Nanobody mutations against the ribonuclease P protein component

The surface this nanobody covered, on the ribonuclease P protein component from Actinomycetota, consisted mainly of two helices, with an adjoining loop and part of a strand. It mixed alanines and larger nonpolar side chains with serines and charged residues.

Target sequence: MLARENRLRTAEDFRSTMKHGRKATNQHLVIYLNRVDSPHPPRFGFVVAKTVGSAVQRNLVKRRSRAAIRERLSSFQTGDSLVLRALPGLPGLSWNEFLEELDQSLAKLAVSEIR

Starting nanobody: QGQLVESGGGLVQPGGSLRLSCADAGDFSSWYQRAWYRQAPGKERELVARIYGSSYTDYADFVKGRFTISRDNAKSTLYLQMNSLKPEDTAMYYCARGKLLLPTPDYWGQGTRVTVSA

Modelled complex:
């Protein structure tokens, strides 16, 4: 359950985030983070292509991703835009496995931020 | 309220070892960065080692492989294994926690003293 103000809205927003953002690739997901000096609240988008699974599985991935991001909002700041792109296999992970992959990917971005 | 409690400091001879511990009674989740900082008298507090989430680590240049940061989720404890200690490692050592994607810690322990001398 992610507030409307925290959602990426347009195809251009997704494209810009994925083009200009820093990227962390894991086995079952990719995250892109674009951090700019802007007053907008942190915004998040989720890309779950049909190759990821059935409609039920894709909806599960979206719900899990929104819930996980909502719990982590305090790690983001104004001007942040993030895209999570699901890869095949992601629906098959347990909740804890999903969170571990997400947090590992966010940690990769945190290291890149310092350098 | 969550708090960070350091232990394991003490007096040790040059070349010796200590293991520092930091118990986090509050929130030991992986969506934080956790770090050890140190401060010698008259000097600014400086980063020693940092762990991002569960596995990504970063070390100050002066560590040069002598120290290892780690975490034990079952015990909600952050560790710093310090080997080959030198007199210049003498300082107060602080455990810290911060938001994973923000640059500075926002919560600090009280510190544990490490003294390295003959």
């Amino acid at each position: 359950m992610l507030a409307r103000e925290n959602r990426l809205r347009t195809a251009e927003d997704f494209r810009s985030t994925m083009k200009h953002g820093r990227k962390a690739t894991n086995q079952h997901l990719v995250i892109y983070l674009n951090r700019v000096d802007s007053p907008h609240p942190p915004r998040f988008g989720f890309v779950v292509a049909k190759t990821v699974g059935s409609a039920v599985q894709r909806n599960l991935v979206k719900r899990r991703s929104r819930a996980a991001i909502r719990e982590r909002l305090s790690s983001f700041q104004t001007g942040d835009s993030l895209v999570l792109r699901a890869l095949p296999g992601l629906p098959g992970l347990s909740w804890n496995e999903f969170l571990e992959e997400l947090d590992q990917s966010l940690a990769k971005l945190a290291v890149s931020e310092i350098r | 309220q969550g708090q960070l409690v350091e232990s394991g400091g003490g007096l040790v001879q040059p070349g010796g070892s200590l293991r520092l511990s930091c118990a986090d009674a509050g929130d030991f989740s992986s969506w934080y960065q956790r770090a050890w900082y140190r401060q010698a008298p008259g000097k600014e507090r400086e980063l020693v080692a940092r762990i991002y989430g569960s596995s990504y680590t970063d070390y100050a240049d002066f560590v040069k492989g002598r120290f290892t940061i780690s975490r034990d989720n079952a015990k909600s404890t952050l560790y710093l294994q310090m080997n080959s200690l030198k007199p210049e490692d003498t300082a107060m050592y602080y455990c810290a926690r911060g938001k994973l994607l923000l640059p500075t810690p926002d919560y600090w322990g009280q510190g544990t003293r490490v003294t390295v001398s003959a």

The structures were predicted and every outcome came from scoring their interfaces, so nothing here was measured. Numbering runs sequentially along each chain, without an antibody scheme. Mutations are always in the binder, and each design was built from and compared with the best one so far, called the reference.

1. Ser30 to Lys and Leu101 to Tyr. Ser30 had hydrogen-bonded to target Asp103, while Leu101 lay against target Ser75, Phe76 and Ala110 and made a backbone hydrogen bond to Arg35. The design ranked far worse than the start and could not be placed confidently on the target. Tyrosine may have been too bulky, though losing the serine could also have mattered.

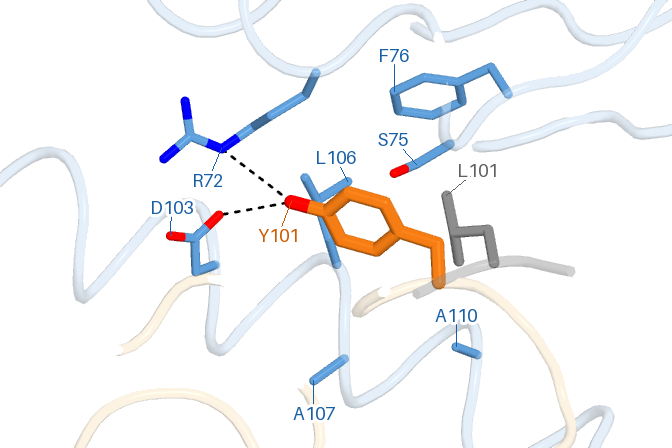
Leu101 to Tyr near target Ser75, Phe76 and Ala110, with the old side chain gray, the new one orange and target residues blue. Here and below, any dashes link polar atoms that lie close in one sampled model; the text goes by what most predictions agree on, which may be fewer bonds.

2. Lys99 to Arg and Leu102 to Gly, both in CDR3. Lys99 had rested on target Ser74 and Ser75, and Leu102 on target Gln77. This pair was predicted to diminish binding. No reliable pose emerged, so it is only a guess that glycine made the loop too flexible.

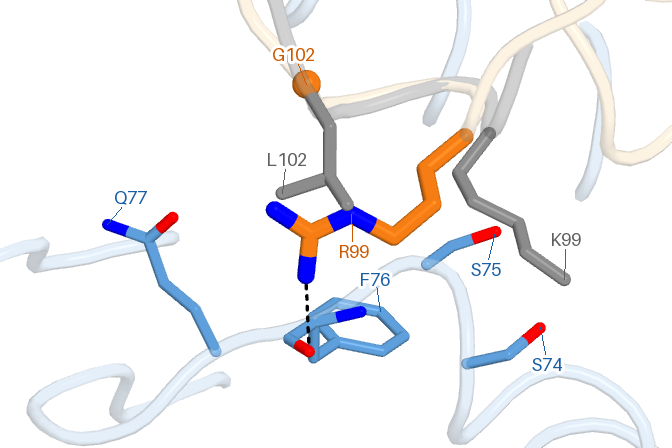
Lys99 to Arg and Leu102 to Gly beside target Ser74, Ser75 and Gln77.

3. Leu101 to Ser and Leu102 to Gln. Together the leucines had covered target Ser75, Phe76, Gln77 and Ala110. By the score, the result was far inferior. Its placement was uncertain, plausibly because polar side chains could not replace the nonpolar packing.

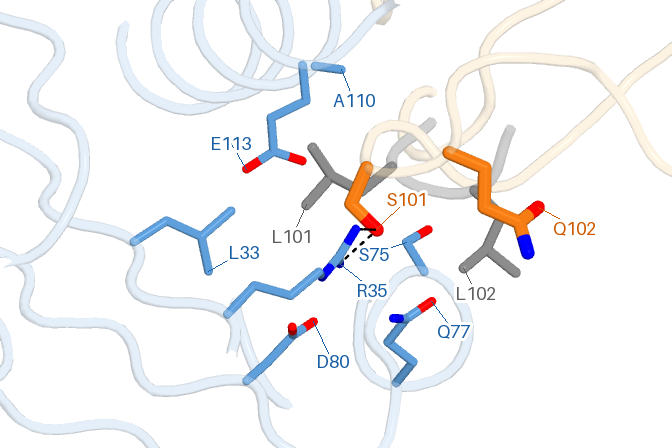
Leu101 to Ser and Leu102 to Gln with target Arg35, Ser75, Gln77 and Ala110.

4. Tyr56 to Thr and Leu100 to Met. Tyr56 had lain across target Ala107, Lys108 and Val111. Leu100 had touched target Leu106 and made a backbone hydrogen bond to Ser75. The design ranked better and became the reference. Met100 kept both contacts and added target Ala107, binder Leu101 reached target Leu33, and Thr56 only grazed the helix. Flexible methionine may have seated CDR3 better, but neither mutation was tested alone.

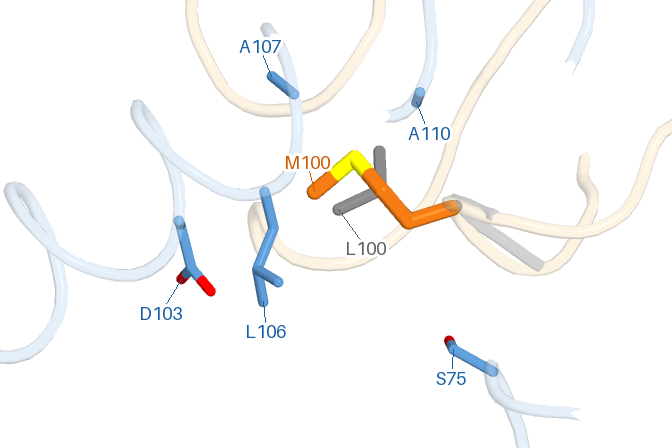
Leu100 to Met among target Ser75, Leu106 and Ala107.

5. Trp31 to Arg, Tyr52 to Leu and Leu102 to Arg. On the target, Trp31 had touched Arg72, Tyr52 had covered Ala107, Ala110 and Val111, and Leu102 had met Gln77. The trio was predicted to boost binding greatly, and all three were carried into the new reference. Arg31 still touched target Arg72, adding a salt bridge to Glu71 and a backbone hydrogen bond to Asp103. Arg102 hydrogen-bonded to the target backbone at Ser74 and Phe76, while Leu52 covered the same patch as tyrosine. Arginine's reach and multiple hydrogen-bond donors probably suited these polar sites, although the credit cannot be divided.

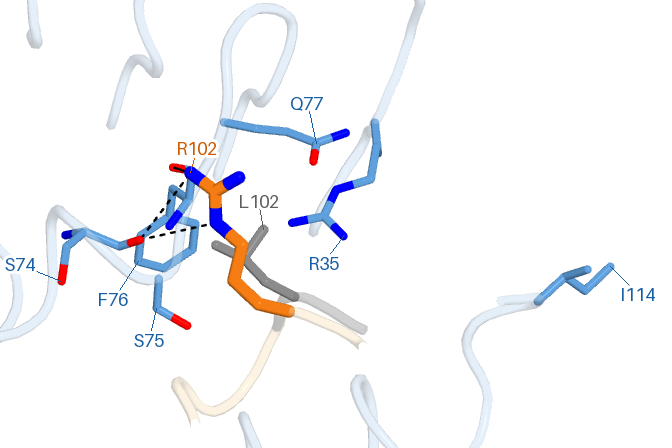
Leu102 to Arg alongside target Ser74, Ser75, Phe76 and Gln77.

6. Ser29 to Leu, Arg31 to Trp and Met100 to Leu. Ser29 had no lasting contact, Arg31 had paired with target Glu71, and Met100 lay against target Asp103, Leu106 and Ala107. This combination ranked far worse. Leu29 found no partner, Trp31 kept only target Arg72, and binder positions 100 and 101 lost their backbone bonds to target Ser75. The missing polar links were the likely cost.

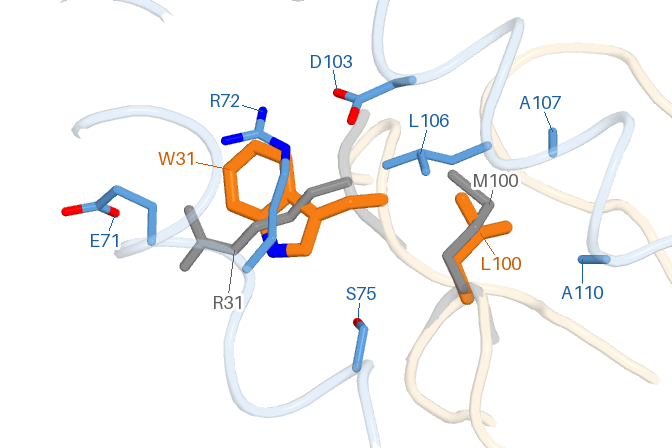
Met100 to Leu and Arg31 to Trp with target Glu71, Arg72, Ser75 and Leu106.

7. Arg31 to Trp and Pro103 to Arg. Arg31 had linked target Glu71 and Asp103, whereas binder Pro103 had no regular partner. Predicted binding diminished sharply. Trp31 lost both links, and Arg103 merely brushed target Glu113. An arginine there apparently could not compensate, and removing proline may also have altered the loop.

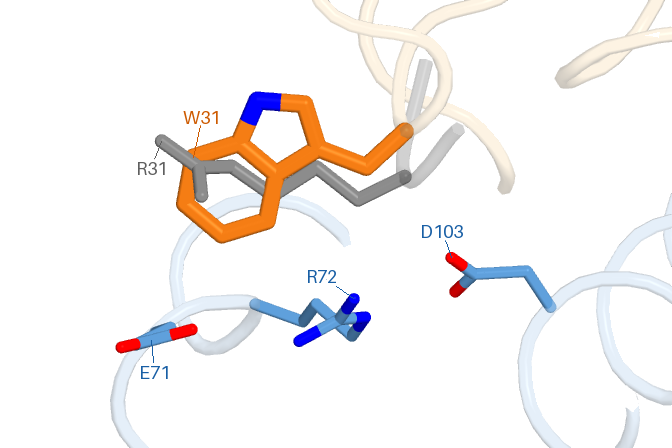
Arg31 to Trp near target Glu71, Arg72 and Asp103.

8. Arg31 to Tyr, Arg50 to Leu and Thr56 to Tyr. Arg31 had held the salt bridge, Arg50 sat near the similarly charged target Arg115, and Thr56 touched target Ala107. The design was far inferior by the score. Tyr31 retained only target Arg72, and the other new residues made glancing contacts. Extra packing elsewhere, on target Ile114 and Arg115, seemingly did not offset the lost polar bonds.

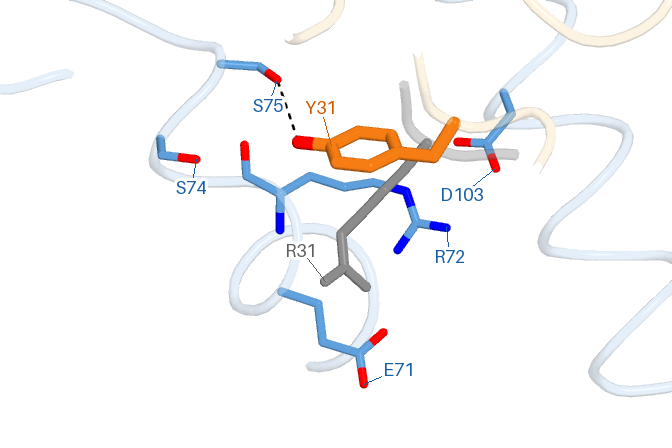
Arg31 to Tyr beside target Glu71, Arg72 and Asp103.

9. Leu52 to Tyr, Met100 to Leu and Arg102 to Leu restored three starting residues. Leu52 and Met100 had flanked target Ala107, and Arg102 had bonded to the target backbone. The design ranked worse. Tyr52 covered the same patch, but Leu100 lost target Asp103 and Ala107, and the Leu102 side chain could donate no hydrogen bonds. Either loss could explain the decline.

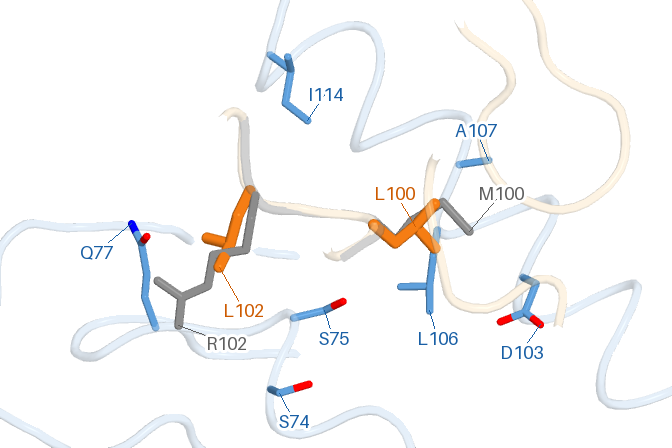
Met100 to Leu and Arg102 to Leu with target Ser74, Ser75, Gln77 and Leu106.

10. Leu52 to Ile and Arg102 to Ala. Leu52 had covered target Ala107, Ala110 and Val111, while Arg102 ran along target Ser74 to Gln77. A large drop in binding was predicted. Ile52 preserved its contacts, but Ala102 lost that whole stretch, and binder Leu101 lost its backbone bond to target Ser75. Shortening the arginine seemed the likelier cause.

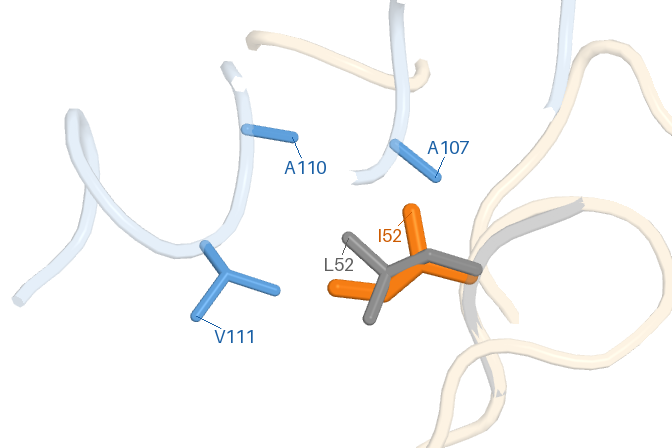
Leu52 to Ile against target Ala107, Ala110 and Val111.

11. Arg31 to Trp, Lys99 to Asn and Pro103 to Arg. Arg31 had paired with target Glu71, Lys99 had touched target Ser74 and Ser75, and Pro103 lacked a stable contact. The result ranked far worse, with no dependable pose to inspect. The two mutations shared with design 7 may have sufficed.

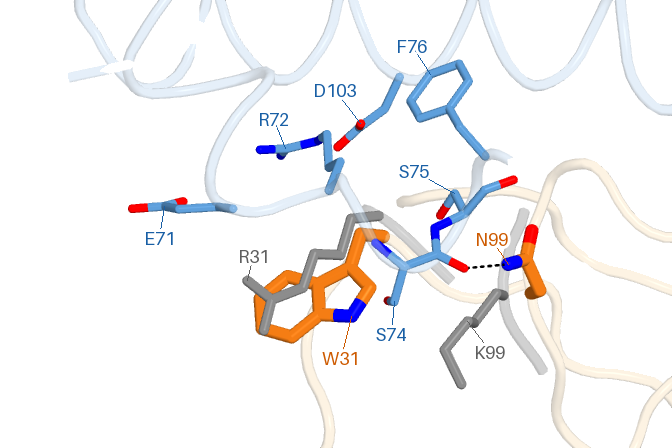
Arg31 to Trp and Lys99 to Asn near target Glu71, Arg72, Ser74 and Ser75.

12. Arg31 to Ser and Leu52 to Tyr. Arg31 had engaged target Glu71, Arg72 and Asp103, and Leu52 the nonpolar patch around target Ala110. This design proved far inferior by the score. Tyr52 added target Ile114, but Ser31 kept only Arg72. Since a small residue fared poorly too, missing charge and reach seemed a better explanation at position 31 than aromatic bulk.

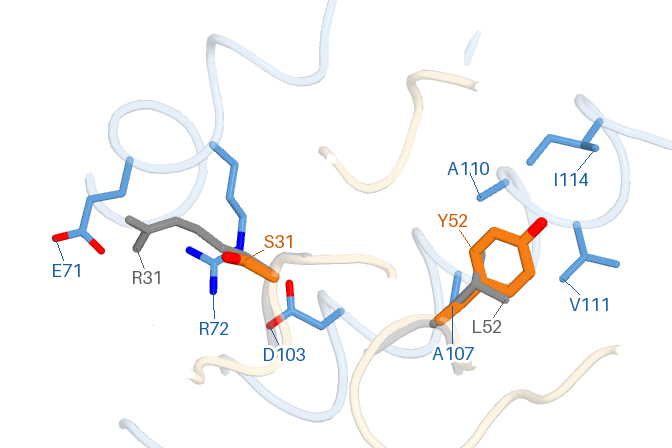
Leu52 to Tyr and Arg31 to Ser with target Glu71, Arg72, Ala110 and Ile114.

13. Leu52 to Phe, Lys99 to Asn and Arg102 to His. Leu52 had occupied the nonpolar patch, Lys99 had rested on target Ser74 and Ser75, and Arg102 had bonded to target Ser74 and Phe76. The mutations were predicted to diminish binding. Phe52 gained target Ile114 and Asn99 bonded to target Ser74, but His102 lost the Phe76 bond and binder Leu101 lost its backbone bonds. Histidine was perhaps too short to hold CDR3 as arginine had.

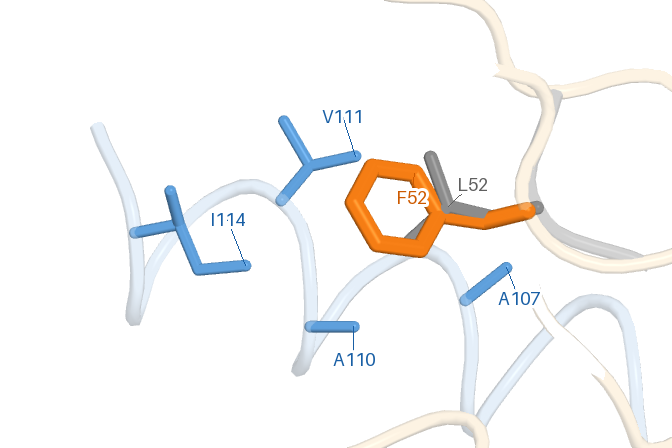
Leu52 to Phe over target Ala107, Ala110, Val111 and Ile114.

14. Thr56 to Leu and Leu101 to Asp. Thr56 had touched target Ala107, while Leu101 nestled among target Leu33, Ser75, Phe76, Leu109 and Ala110. The pair ranked far worse, and the model gave no trustworthy placement. Burying a carboxylate in that largely nonpolar pocket would probably be costly.

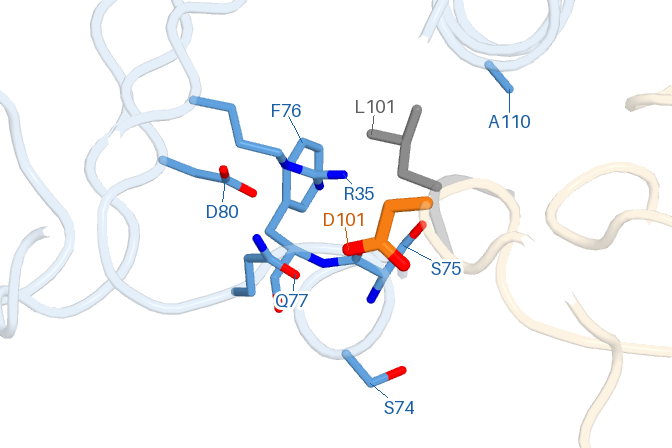
Leu101 to Asp, laid onto the reference pose, near target Arg35, Ser75, Phe76 and Ala110.

15. Arg50 to Phe and Ser55 to Gly. Arg50 had sat close to target Arg115, and Ser55 had skimmed target Gln104. Predicted binding fell steeply. Phe50 met target Val111 and Ile114, but binder Leu52 and Thr56 lost helix contacts, and Arg31 lost its bond to target Asp103. Gly55 had no steady partner. Either mutation may have shifted CDR2, outweighing any relief of charge repulsion.

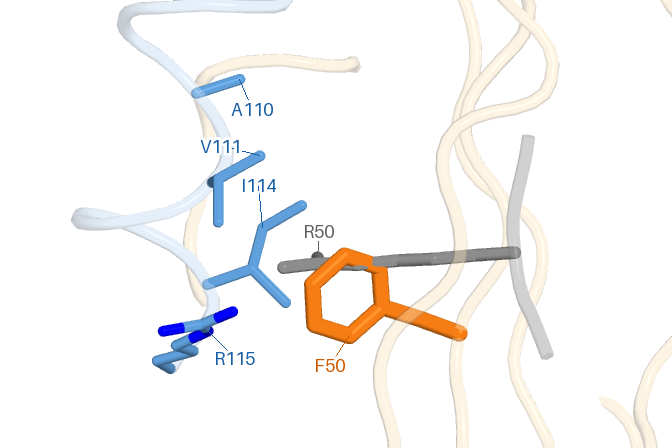
Arg50 to Phe beside target Val111, Ile114 and Arg115.

16. Arg31 to Lys, Arg50 to Gly and Met100 to Gln. On the target, Arg31 had paired with Glu71, Arg50 had neighboured Arg115, and Met100 had touched Asp103, Leu106 and Ala107. The score rated this design far inferior. Gln100 added a hydrogen bond to the backbone of target Ala107, but Gly50 made no lasting contact and Lys31 formed no salt bridge. Positive charge alone apparently did not reproduce arginine's geometry at 31.

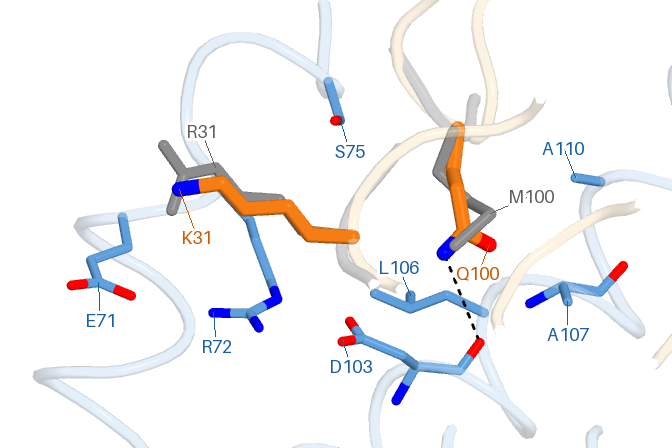
Met100 to Gln and Arg31 to Lys with target Glu71, Asp103, Leu106 and Ala107.

17. Arg31 to Phe, Arg50 to Asn and Lys99 to Asp. The old residues had faced target Glu71, Arg115 and the Ser74–Ser75 pair, respectively. The design ranked far worse. Asp99 hydrogen-bonded to target Ser74 and Asn50 grazed target Ile114, but Phe31 kept only target Arg72. Losing the salt bridge and the packing around target Asp103 probably contributed.

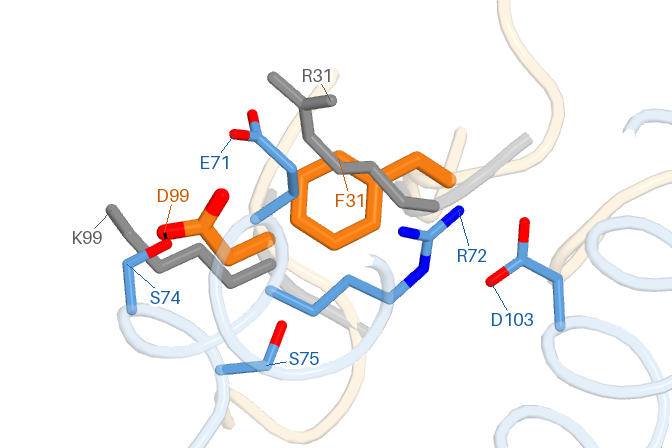
Arg31 to Phe and Lys99 to Asp near target Glu71, Arg72, Ser74 and Ser75.

18. Ser30 to Asp, Arg31 to Lys and Ser54 to Thr. The serines had hydrogen-bonded to target Asp103 and Glu100, respectively, and Arg31 had paired with target Glu71. The outcome was inferior by the score. All those bonds disappeared, and Asp30 sat near target Glu100, where the two negative charges probably repelled each other.

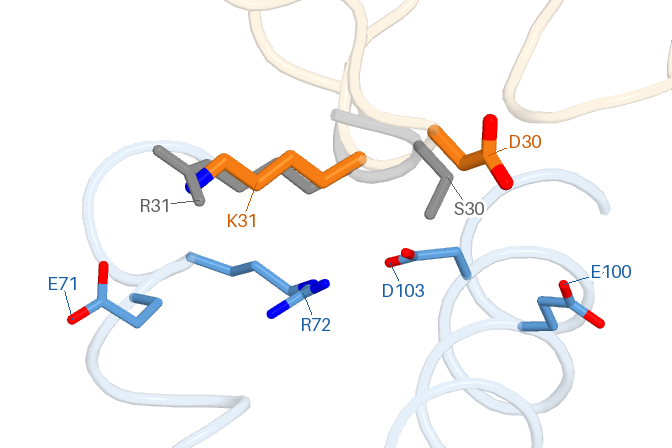
Arg31 to Lys and Ser30 to Asp with target Glu71, Glu100 and Asp103.

The best overall was design 5, which ranked far better than the start and had a confidently predicted interface. It carried Trp31 to Arg, Tyr52 to Leu, Tyr56 to Thr, Leu100 to Met and Leu102 to Arg.

Final nanobody: QGQLVESGGGLVQPGGSLRLSCADAGDFSSRYQRAWYRQAPGKERELVARILGSSTTDYADFVKGRFTISRDNAKSTLYLQMNSLKPEDTAMYYCARGKMLRPTPDYWGQGTRVTVSA

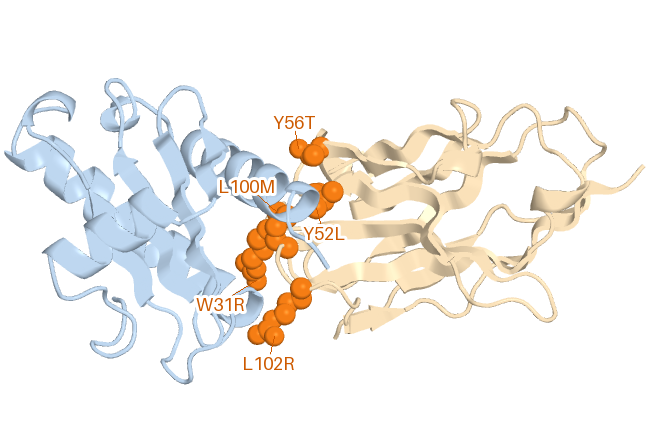
The whole final complex, with the target pale blue, the binder pale orange and side chains that differ from the start as orange spheres.

For this target, the predictions favored a nonpolar centre with polar anchors around it. The centre used binder Leu101 in the pocket by target Leu33 and Phe76, flexible Met100 against target Leu106 and Ala107, and Leu52 on the neighbouring helix patch. The anchors were binder Arg31, reaching target Glu71, and Arg102, bonding to the target backbone at Ser74 and Phe76. Binder Ser30 and Ser54 supplied small hydrogen-bond donors for the target's acidic residues.

Because mutations always came in groups, these individual roles remain inferences. The predictions disfavored designs that replaced either anchoring arginine, put a polar, charged or bulky aromatic residue at binder position 101, or placed a charge at 30. They also favored keeping binder Arg50 despite its positive neighbour, and extra packing on target Ile114 never made up for contacts lost elsewhere.